An arginine on one strand of the target placed a positive charge among methionine, leucine and tyrosine side chains, with a second, largely hydrophobic stretch of strand nearby. The target was a calycin-like domain-containing protein from Clostridium, possibly a single domain of it, and the binder was an antibody Fv. All structures and effects described here came from computation, and none was measured in an experiment.

Target sequence: MKKKAIITVDSSVLNDEEDLIGVVTPGEFYKIDDGFKVEYEETQLSGMEGTKTTIIIREKSFDLIREGTTETKMEFQSNVTTVSMYKTPYGILDVNIHTKKLDINVNENGGSISAIYMLEIGEQPAIKTNLTINIKAD

Starting Fv: VH: QVQLVQSGAEVKKPGSSVKVSCKASGYTLSKEAVHWVRQAPGQGLEWIGYISLKYGQIEYNQNFKDKATITADESTNTAYMELSSLRSEDTAFYFCARGDLYLFYWGQGTTVTVSS VL: DIQLTQSPSSLSASVGDRVTMSCKSSQSLSFADFGMDALAWYQQKPGKAPKLLIYWASTLQSGVPSRFSGSGSGTDFTLTISSLQPEDIATYYCHQALFGPTFGGGTKLEIK

Backbone model:
Amino acid sequence: MKKKAIITVDSSVLNDEEDLIGVVTPGEFYKIDDGFKVEYEETQLSGMEGTKTTIIIREKSFDLIREGTTETKMEFQSNVTTVSMYKTPYGILDVNIHTKKLDINVNENGGSISAIYMLEIGEQPAIKTNLTINIKAD
Amino acid sequence: QVQLVQSGAEVKKPGSSVKVSCKASGYTLSKEAVHWVRQAPGQGLEWIGYISLKYGQIEYNQNFKDKATITADESTNTAYMELSSLRSEDTAFYFCARGDLYLFYWGQGTTVTVSS
Amino acid sequence: DIQLTQSPSSLSASVGDRVTMSCKSSQSLSFADFGMDALAWYQQKPGKAPKLLIYWASTLQSGVPSRFSGSGSGTDFTLTISSLQPEDIATYYCHQALFGPTFGGGTKLEIK
């Protein structure tokens, strides 16, 4: 059964932590066979209006999936490097994510995800990034 | 080492077409997208469109969708842009540029002049 | 479409001066997934193709002199030349690629 939830997603560059870039949005949260799923619609505030975001949460990994005007599947698993196509209406990026630290504390009432990862886009130098997801379920 | 070399200047009459080439060396075209950018005399830069062989994608600025056709030939490592139904306002410098997002490498530019 | 407004449209300065120029976006360029801003700066010398100077708002492209720097976030961005050199005579364009590639109108830089 899907629960209504408030989803908070915050990102920042760790080595230069001046401002967090965060999004707070209503969504749905529910249990699946091997974990949990979060679903919500992006708005103009995130710059991805027309995109549906799905977060699939497992014991030791999570996926961030976008479908619509932005299309991607970003996979996070500790000490794993993944490569994703990140498609926007106007360009395609190769996104390399090397997850350095991953903490997942989510149960039937919600919880939190914290990830530290190295981000490399195309041929550019890697950037150390922090991502935090908070789920407050009804 | 990475170079984009464009074909030479063209002088064309209204109503005709022109095909500008952009030959890559030092890398293969399939590694990153090739973009086309226009600069009318005394004006700024205007994006025309791109081709990505890696993802099989071609996208156009809506203003150029009926004017420009972008193609590529992997065997010769060359991208092309064809302009159809030329008019005097198509007179400009045309650049090819390489990058999936930001335009890291640029060709030298091709002048297309449309006059009767 | 996102409009990029550059100011000033032209600028005159002396060799050795600190030079700044502005790029303002009609919408935030924050790339929320990664905490970065999707803004680049290009230099175009007369009769030449543009050259990438800075991407992701503040990352200096390889081979670009360290006197160039970029700053800003969200909608307001600045290109700075810490000590102007004669070879810096050019027009400078800002560019965003994520939300319909657009260029600013340019800032023409001249030496007094």

Numbering is sequential along each chain; binder residues are marked VH or VL, and unmarked residues belong to the target. At the start, VL D33 in CDR-L1 formed a salt bridge with that arginine, R66, while VL F34 lay against M74, Y86, V95, Y117 and L119. From CDR-H2, VH K54 and VH Y55 engaged D94. Each candidate was built on the reference, the best design up to that point, and compared with it.

VL F99I was predicted to impair binding. In CDR-L3, the phenylalanine had only grazed G47 and Y90, whereas the isoleucine packed against Y90. That closer contact brought no benefit, perhaps because a branched side chain fitted between these target loops less well than a flat ring.

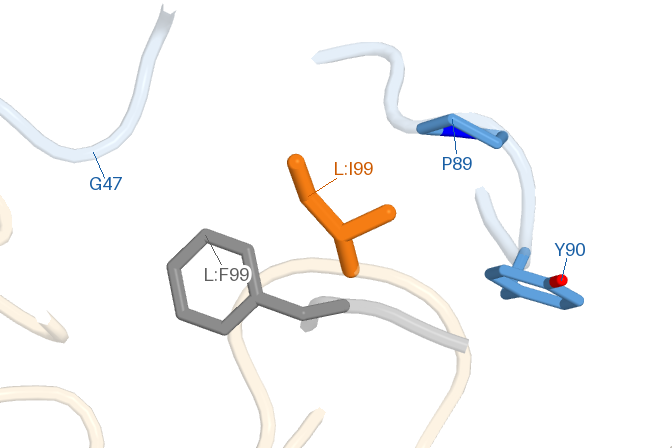
VL F99I beside target G47, P89 and Y90, with the old side chain gray, the new one orange and target residues blue. These views use one predicted model apiece and draw its polar contacts as dashes; the description keeps to bonds found in a majority of the models.

VL F34V+L98N left computed binding about level, and the reference stayed. Of the ring's hydrophobic partners the smaller valine kept only Y117, and its backbone took up a hydrogen bond to S11. VL L98 in CDR-L3 had been marginal to the interface, as was the asparagine. VL D33 lost hydrogen bonds to Y86 and Y117, while VL F31 gained packing on I121, so losses and gains may have offset each other.

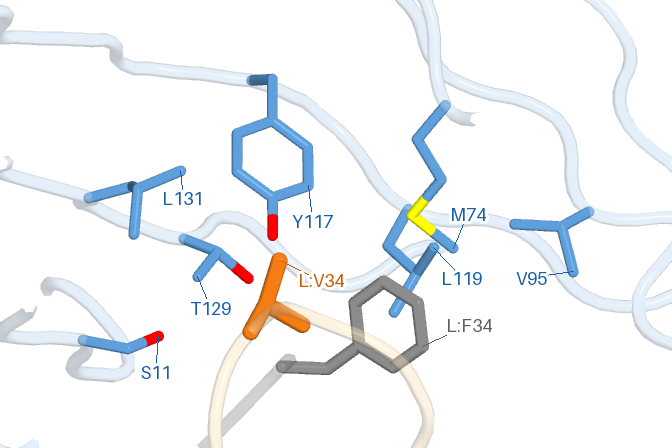
VL F34V with target S11, M74, V95, Y117 and L119.

VH F104L+VL D33I came out behind in the prediction. The complex could not be placed with confidence, so the new contacts were unknown. VH F104 in CDR-H3 had rested on Q124, and VL D33 had paired with R66 and hydrogen-bonded to Y86. Isoleucine can make neither polar interaction, a plausible cause, though the two mutations were not separated.

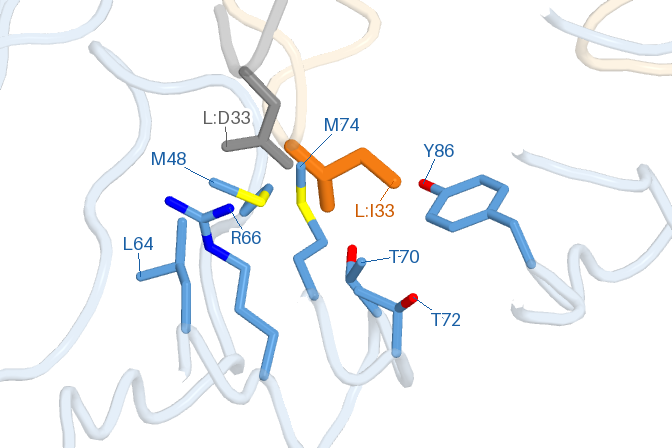
VL D33I with target M48, R66, M74 and Y86.

With VH L101I, computed binding went down. This CDR-H3 leucine had packed on L93, and the isoleucine kept that contact while also reaching I121. The contacts did not explain the decline; branching closer to the backbone may have suited the loop poorly.

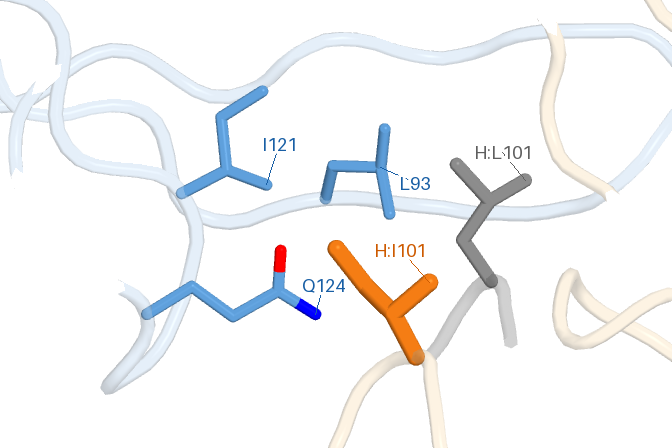
VH L101I with target L93, I121 and Q124.

VL G35A was predicted to strengthen binding and became the reference. The CDR-L1 glycine had merely brushed S11, V13 and I21, whereas the alanine packed on the strand at S11 and S12. Its methyl group probably filled a small gap and may have stiffened the loop. Around it, VL F31 gained G47 and M48 and VL Q27 hydrogen-bonded to Q44, although VL F34 left M74 and Y117 and VL D33 lost its backbone bond to Y117.

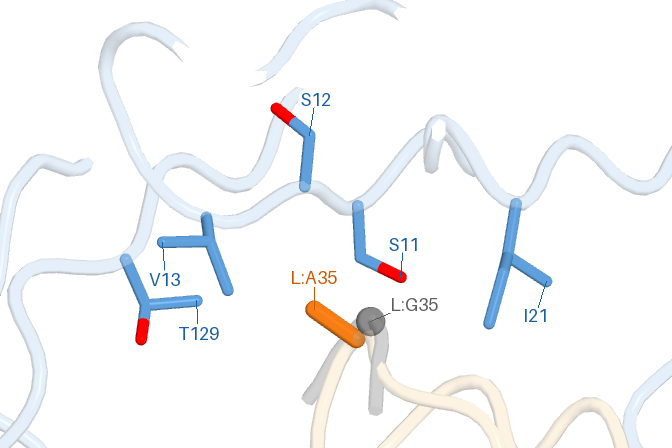
VL G35A with target S11, S12, V13 and I21.

VH Y102V+VL D33S was computed to be strongly unfavorable. In CDR-H3 the valine packed on Q124, which the tyrosine had hardly reached. The short, neutral serine, however, gave up the R66 salt bridge, the Y86 hydrogen bond and the aspartate's packing against M48 and M74. The pose shifted, and VH Y50 and VH Q57 came away from G91 and I92. Loss of the carboxylate was the likelier cause, but the valine could have contributed.

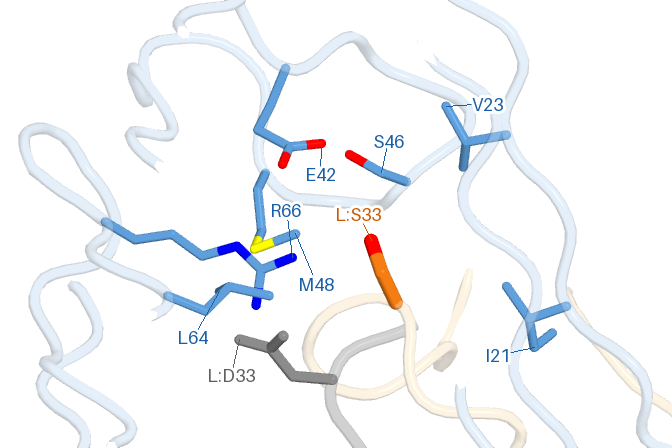
VL D33S with target E42, S46, M48 and R66.

For VH Y55I+VL G100A, computed binding fell sharply. The CDR-H2 tyrosine had covered M85 and I92 while hydrogen-bonding to D94; isoleucine, shorter and without a hydroxyl, retained only I92. Neighboring VH Y50 and VH Q57 also lost their packing. In CDR-L3, the alanine pressed on Y90, which the glycine had only skimmed. The tyrosine's combined polar and hydrophobic role was probably missed, though either mutation could have done harm.

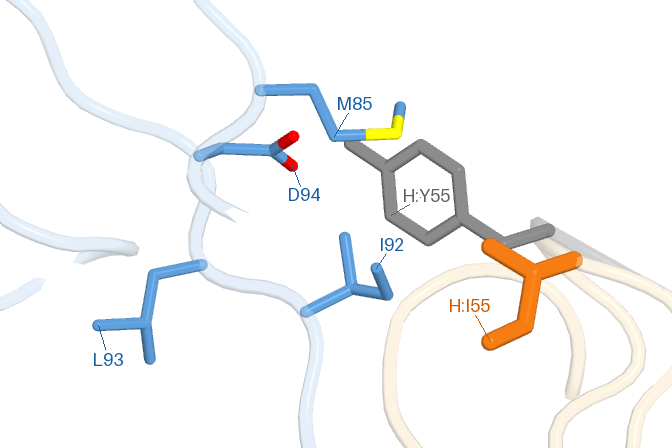
VH Y55I with target M85, I92, L93 and D94.

VL G100F was predicted to weaken binding. The new ring packed on Y90, turning the glycine's faint contact into a closer one, again without reward. CDR-L3 may have needed the backbone freedom of glycine here, which would also fit the preceding alanine candidate.

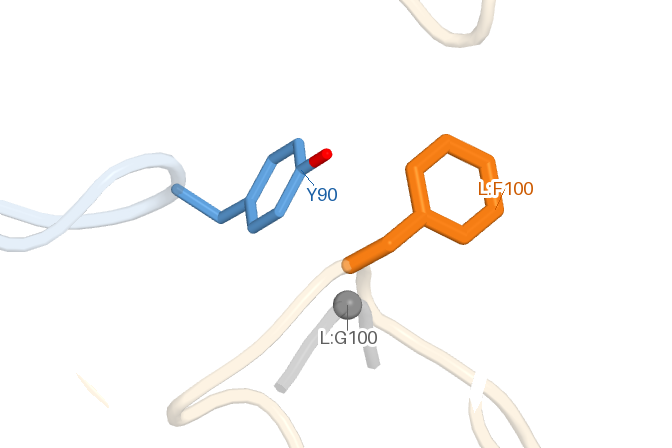
VL G100F beside target Y90.

VH L101Y+F104E came out far behind in the prediction, with no reliable pose from which to read contacts. The reference had used these CDR-H3 residues to pack on L93 and Q124. Tyrosine may have been too bulky beside L93, and glutamate replaced a ring with a negative charge near the acidic E123. Both explanations remained conjecture.

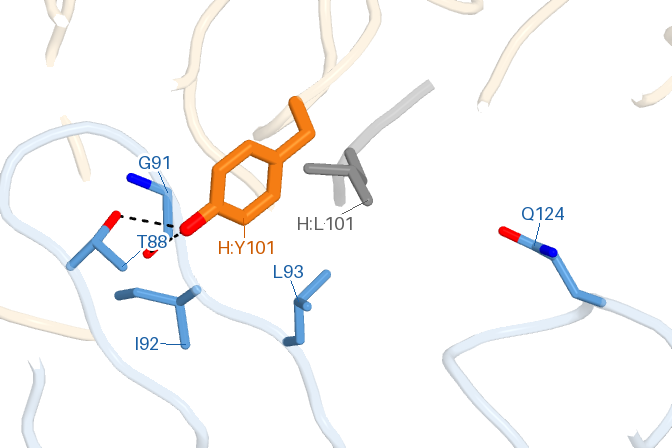
VH L101Y with target T88, I92, L93 and Q124.

VL D33E was computed to be unfavorable. Glutamate preserved the R66 salt bridge, the Y86 hydrogen bond and the M74 contact, and its backbone bonded to Y117. Yet it lost the aspartate's packing on M48, R66 and Y86, the pose moved, and VL F31 left G47 and M48. The extra methylene apparently displaced the loop, suggesting that length mattered here as well as charge.

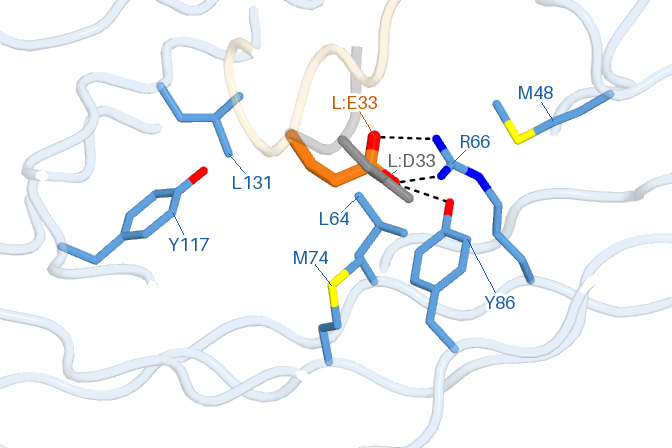
VL D33E with target M48, R66, M74, Y86 and Y117.

Computed binding dropped with VH K54S+VL G100S. The lysine's salt bridge to D94 disappeared, and the serine replacing it found no lasting partner. VL S100 stayed as distant from Y90 as the glycine had been, and VH Y50 lost G91. The missing charge pair was an evident suspect, but replacing the glycine may have carried its own cost.

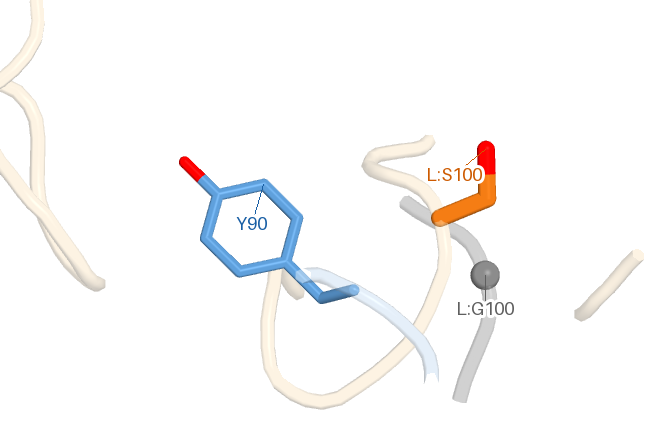
VL G100S beside target Y90.

VL F99Y was predicted to impair binding. In this reference the phenylalanine packed on G47; the tyrosine lay on Y90 instead, and VL P101 lost its own contact there. As with isoleucine, moving this side chain onto Y90 did not help, possibly because it disturbed the way CDR-L3 sat against the target.

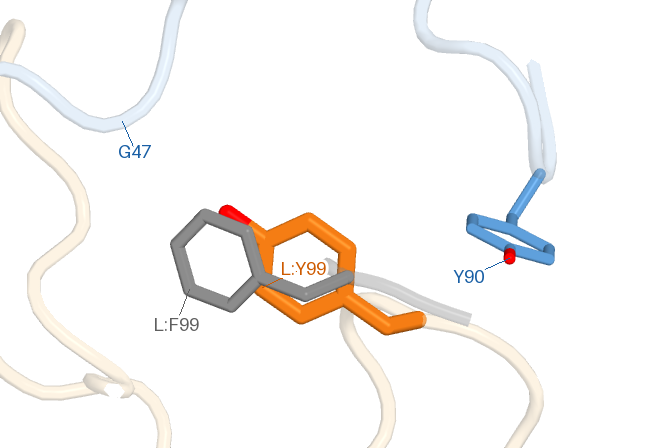
VL F99Y with target G47 and Y90.

VL F31H came out ahead in the prediction and was carried forward. The histidine kept the phenylalanine's packing on G47 and M48 but not on Y86, and VL F34 lost V95 and L119. These losses did not account for the gain. A smaller, more polar ring may simply have suited the loop around G47 better.

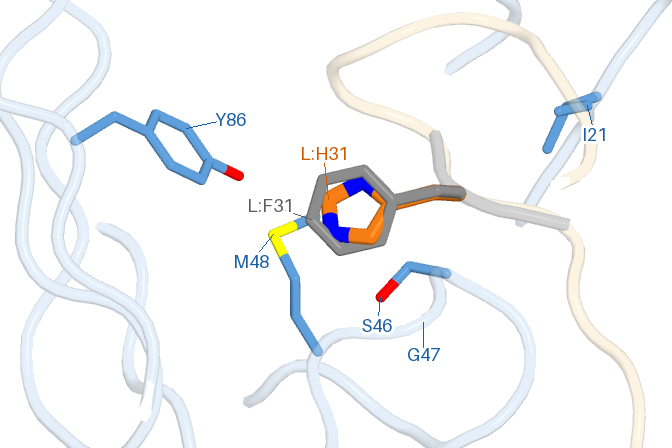
VL F31H with target S46, G47, M48 and Y86.

VH E32Y+S52N was predicted to improve binding, and both mutations entered the reference. Neither original residue had held a steady target contact. The CDR-H1 tyrosine packed on E123, while the CDR-H2 asparagine just reached I92. VH Y50 and VH Q57 gained hydrogen bonds to the I92 backbone, and VH D100 to the E123 backbone, although VH K31 lost its salt bridge with E123 and VH Y50 left Y90. Removing a negative charge near E123 and ordering CDR-H2 were both plausible benefits, and neither was tested alone.

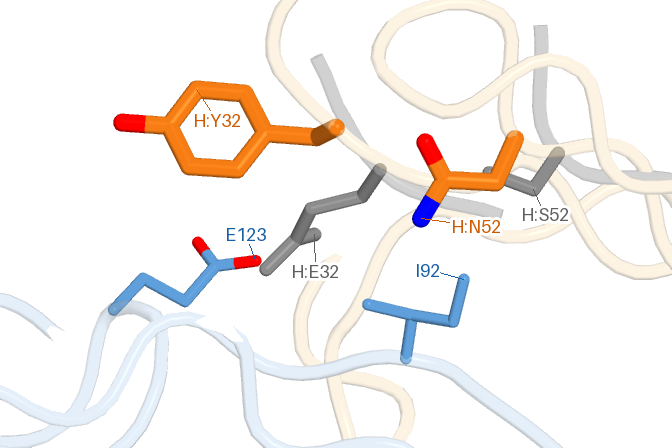
VH E32Y+S52N with target I92 and E123.

VL S30A+P101Y made little difference to computed binding and was not kept. In CDR-L1, alanine packed on I21 just as serine had, suggesting that the hydroxyl was dispensable. In CDR-L3, the tyrosine made only glancing contact with Y90, where the proline had packed. VH Y50 lost G91 and VH Q57 its bond to I92, with no clear net effect.

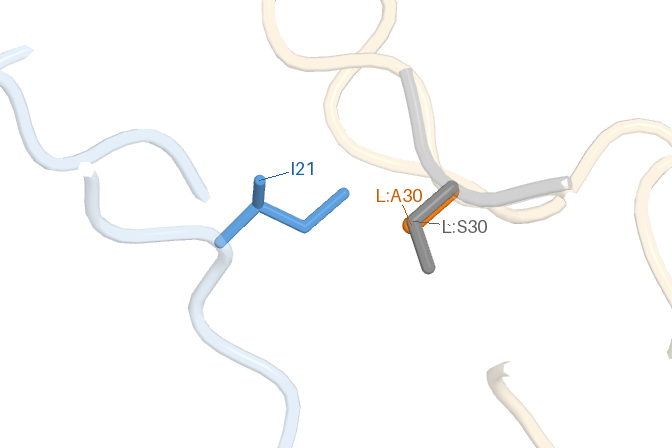
VL S30A beside target I21.

The best design overall carried VH E32Y+S52N and VL F31H+G35A. It came out far ahead of the start in the prediction, with a confidently modelled interface.

Final Fv: VH: QVQLVQSGAEVKKPGSSVKVSCKASGYTLSKYAVHWVRQAPGQGLEWIGYINLKYGQIEYNQNFKDKATITADESTNTAYMELSSLRSEDTAFYFCARGDLYLFYWGQGTTVTVSS VL: DIQLTQSPSSLSASVGDRVTMSCKSSQSLSHADFAMDALAWYQQKPGKAPKLLIYWASTLQSGVPSRFSGSGSGTDFTLTISSLQPEDIATYYCHQALFGPTFGGGTKLEIK

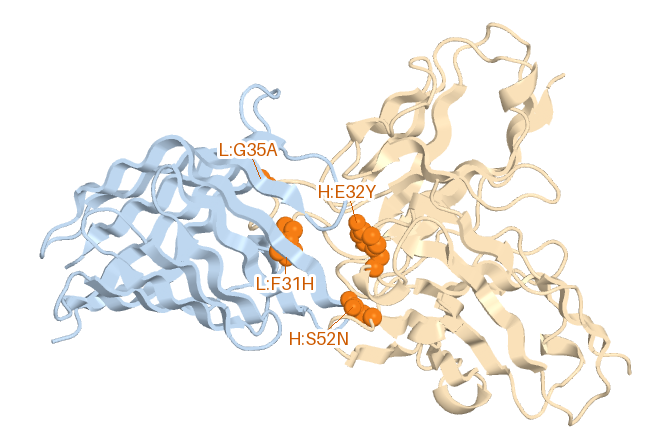
The final complex, with the target pale blue, the binder pale orange and side chains that differ from the start as orange spheres.

For this target, the predictions favored a short carboxylate at VL 33, paired with R66 and Y86; even glutamate fell behind. Around it they favored a small methyl group at VL 35 against S11 and S12, and histidine over phenylalanine at VL 31 against G47 and M48. On the VH side they favored leucine at VH 101 against L93. Paired mutations gave less direct support to lysine at VH 54 and tyrosine at VH 55 facing D94, phenylalanine at VH 104 on Q124, and tyrosine at VH 32 beside E123 together with asparagine at VH 52. The predictions argued against removing or lengthening the acid at R66, against stripping D94 of its partners, and against pushing VL F99 or VL G100 replacements onto Y90, where added contact never raised computed binding.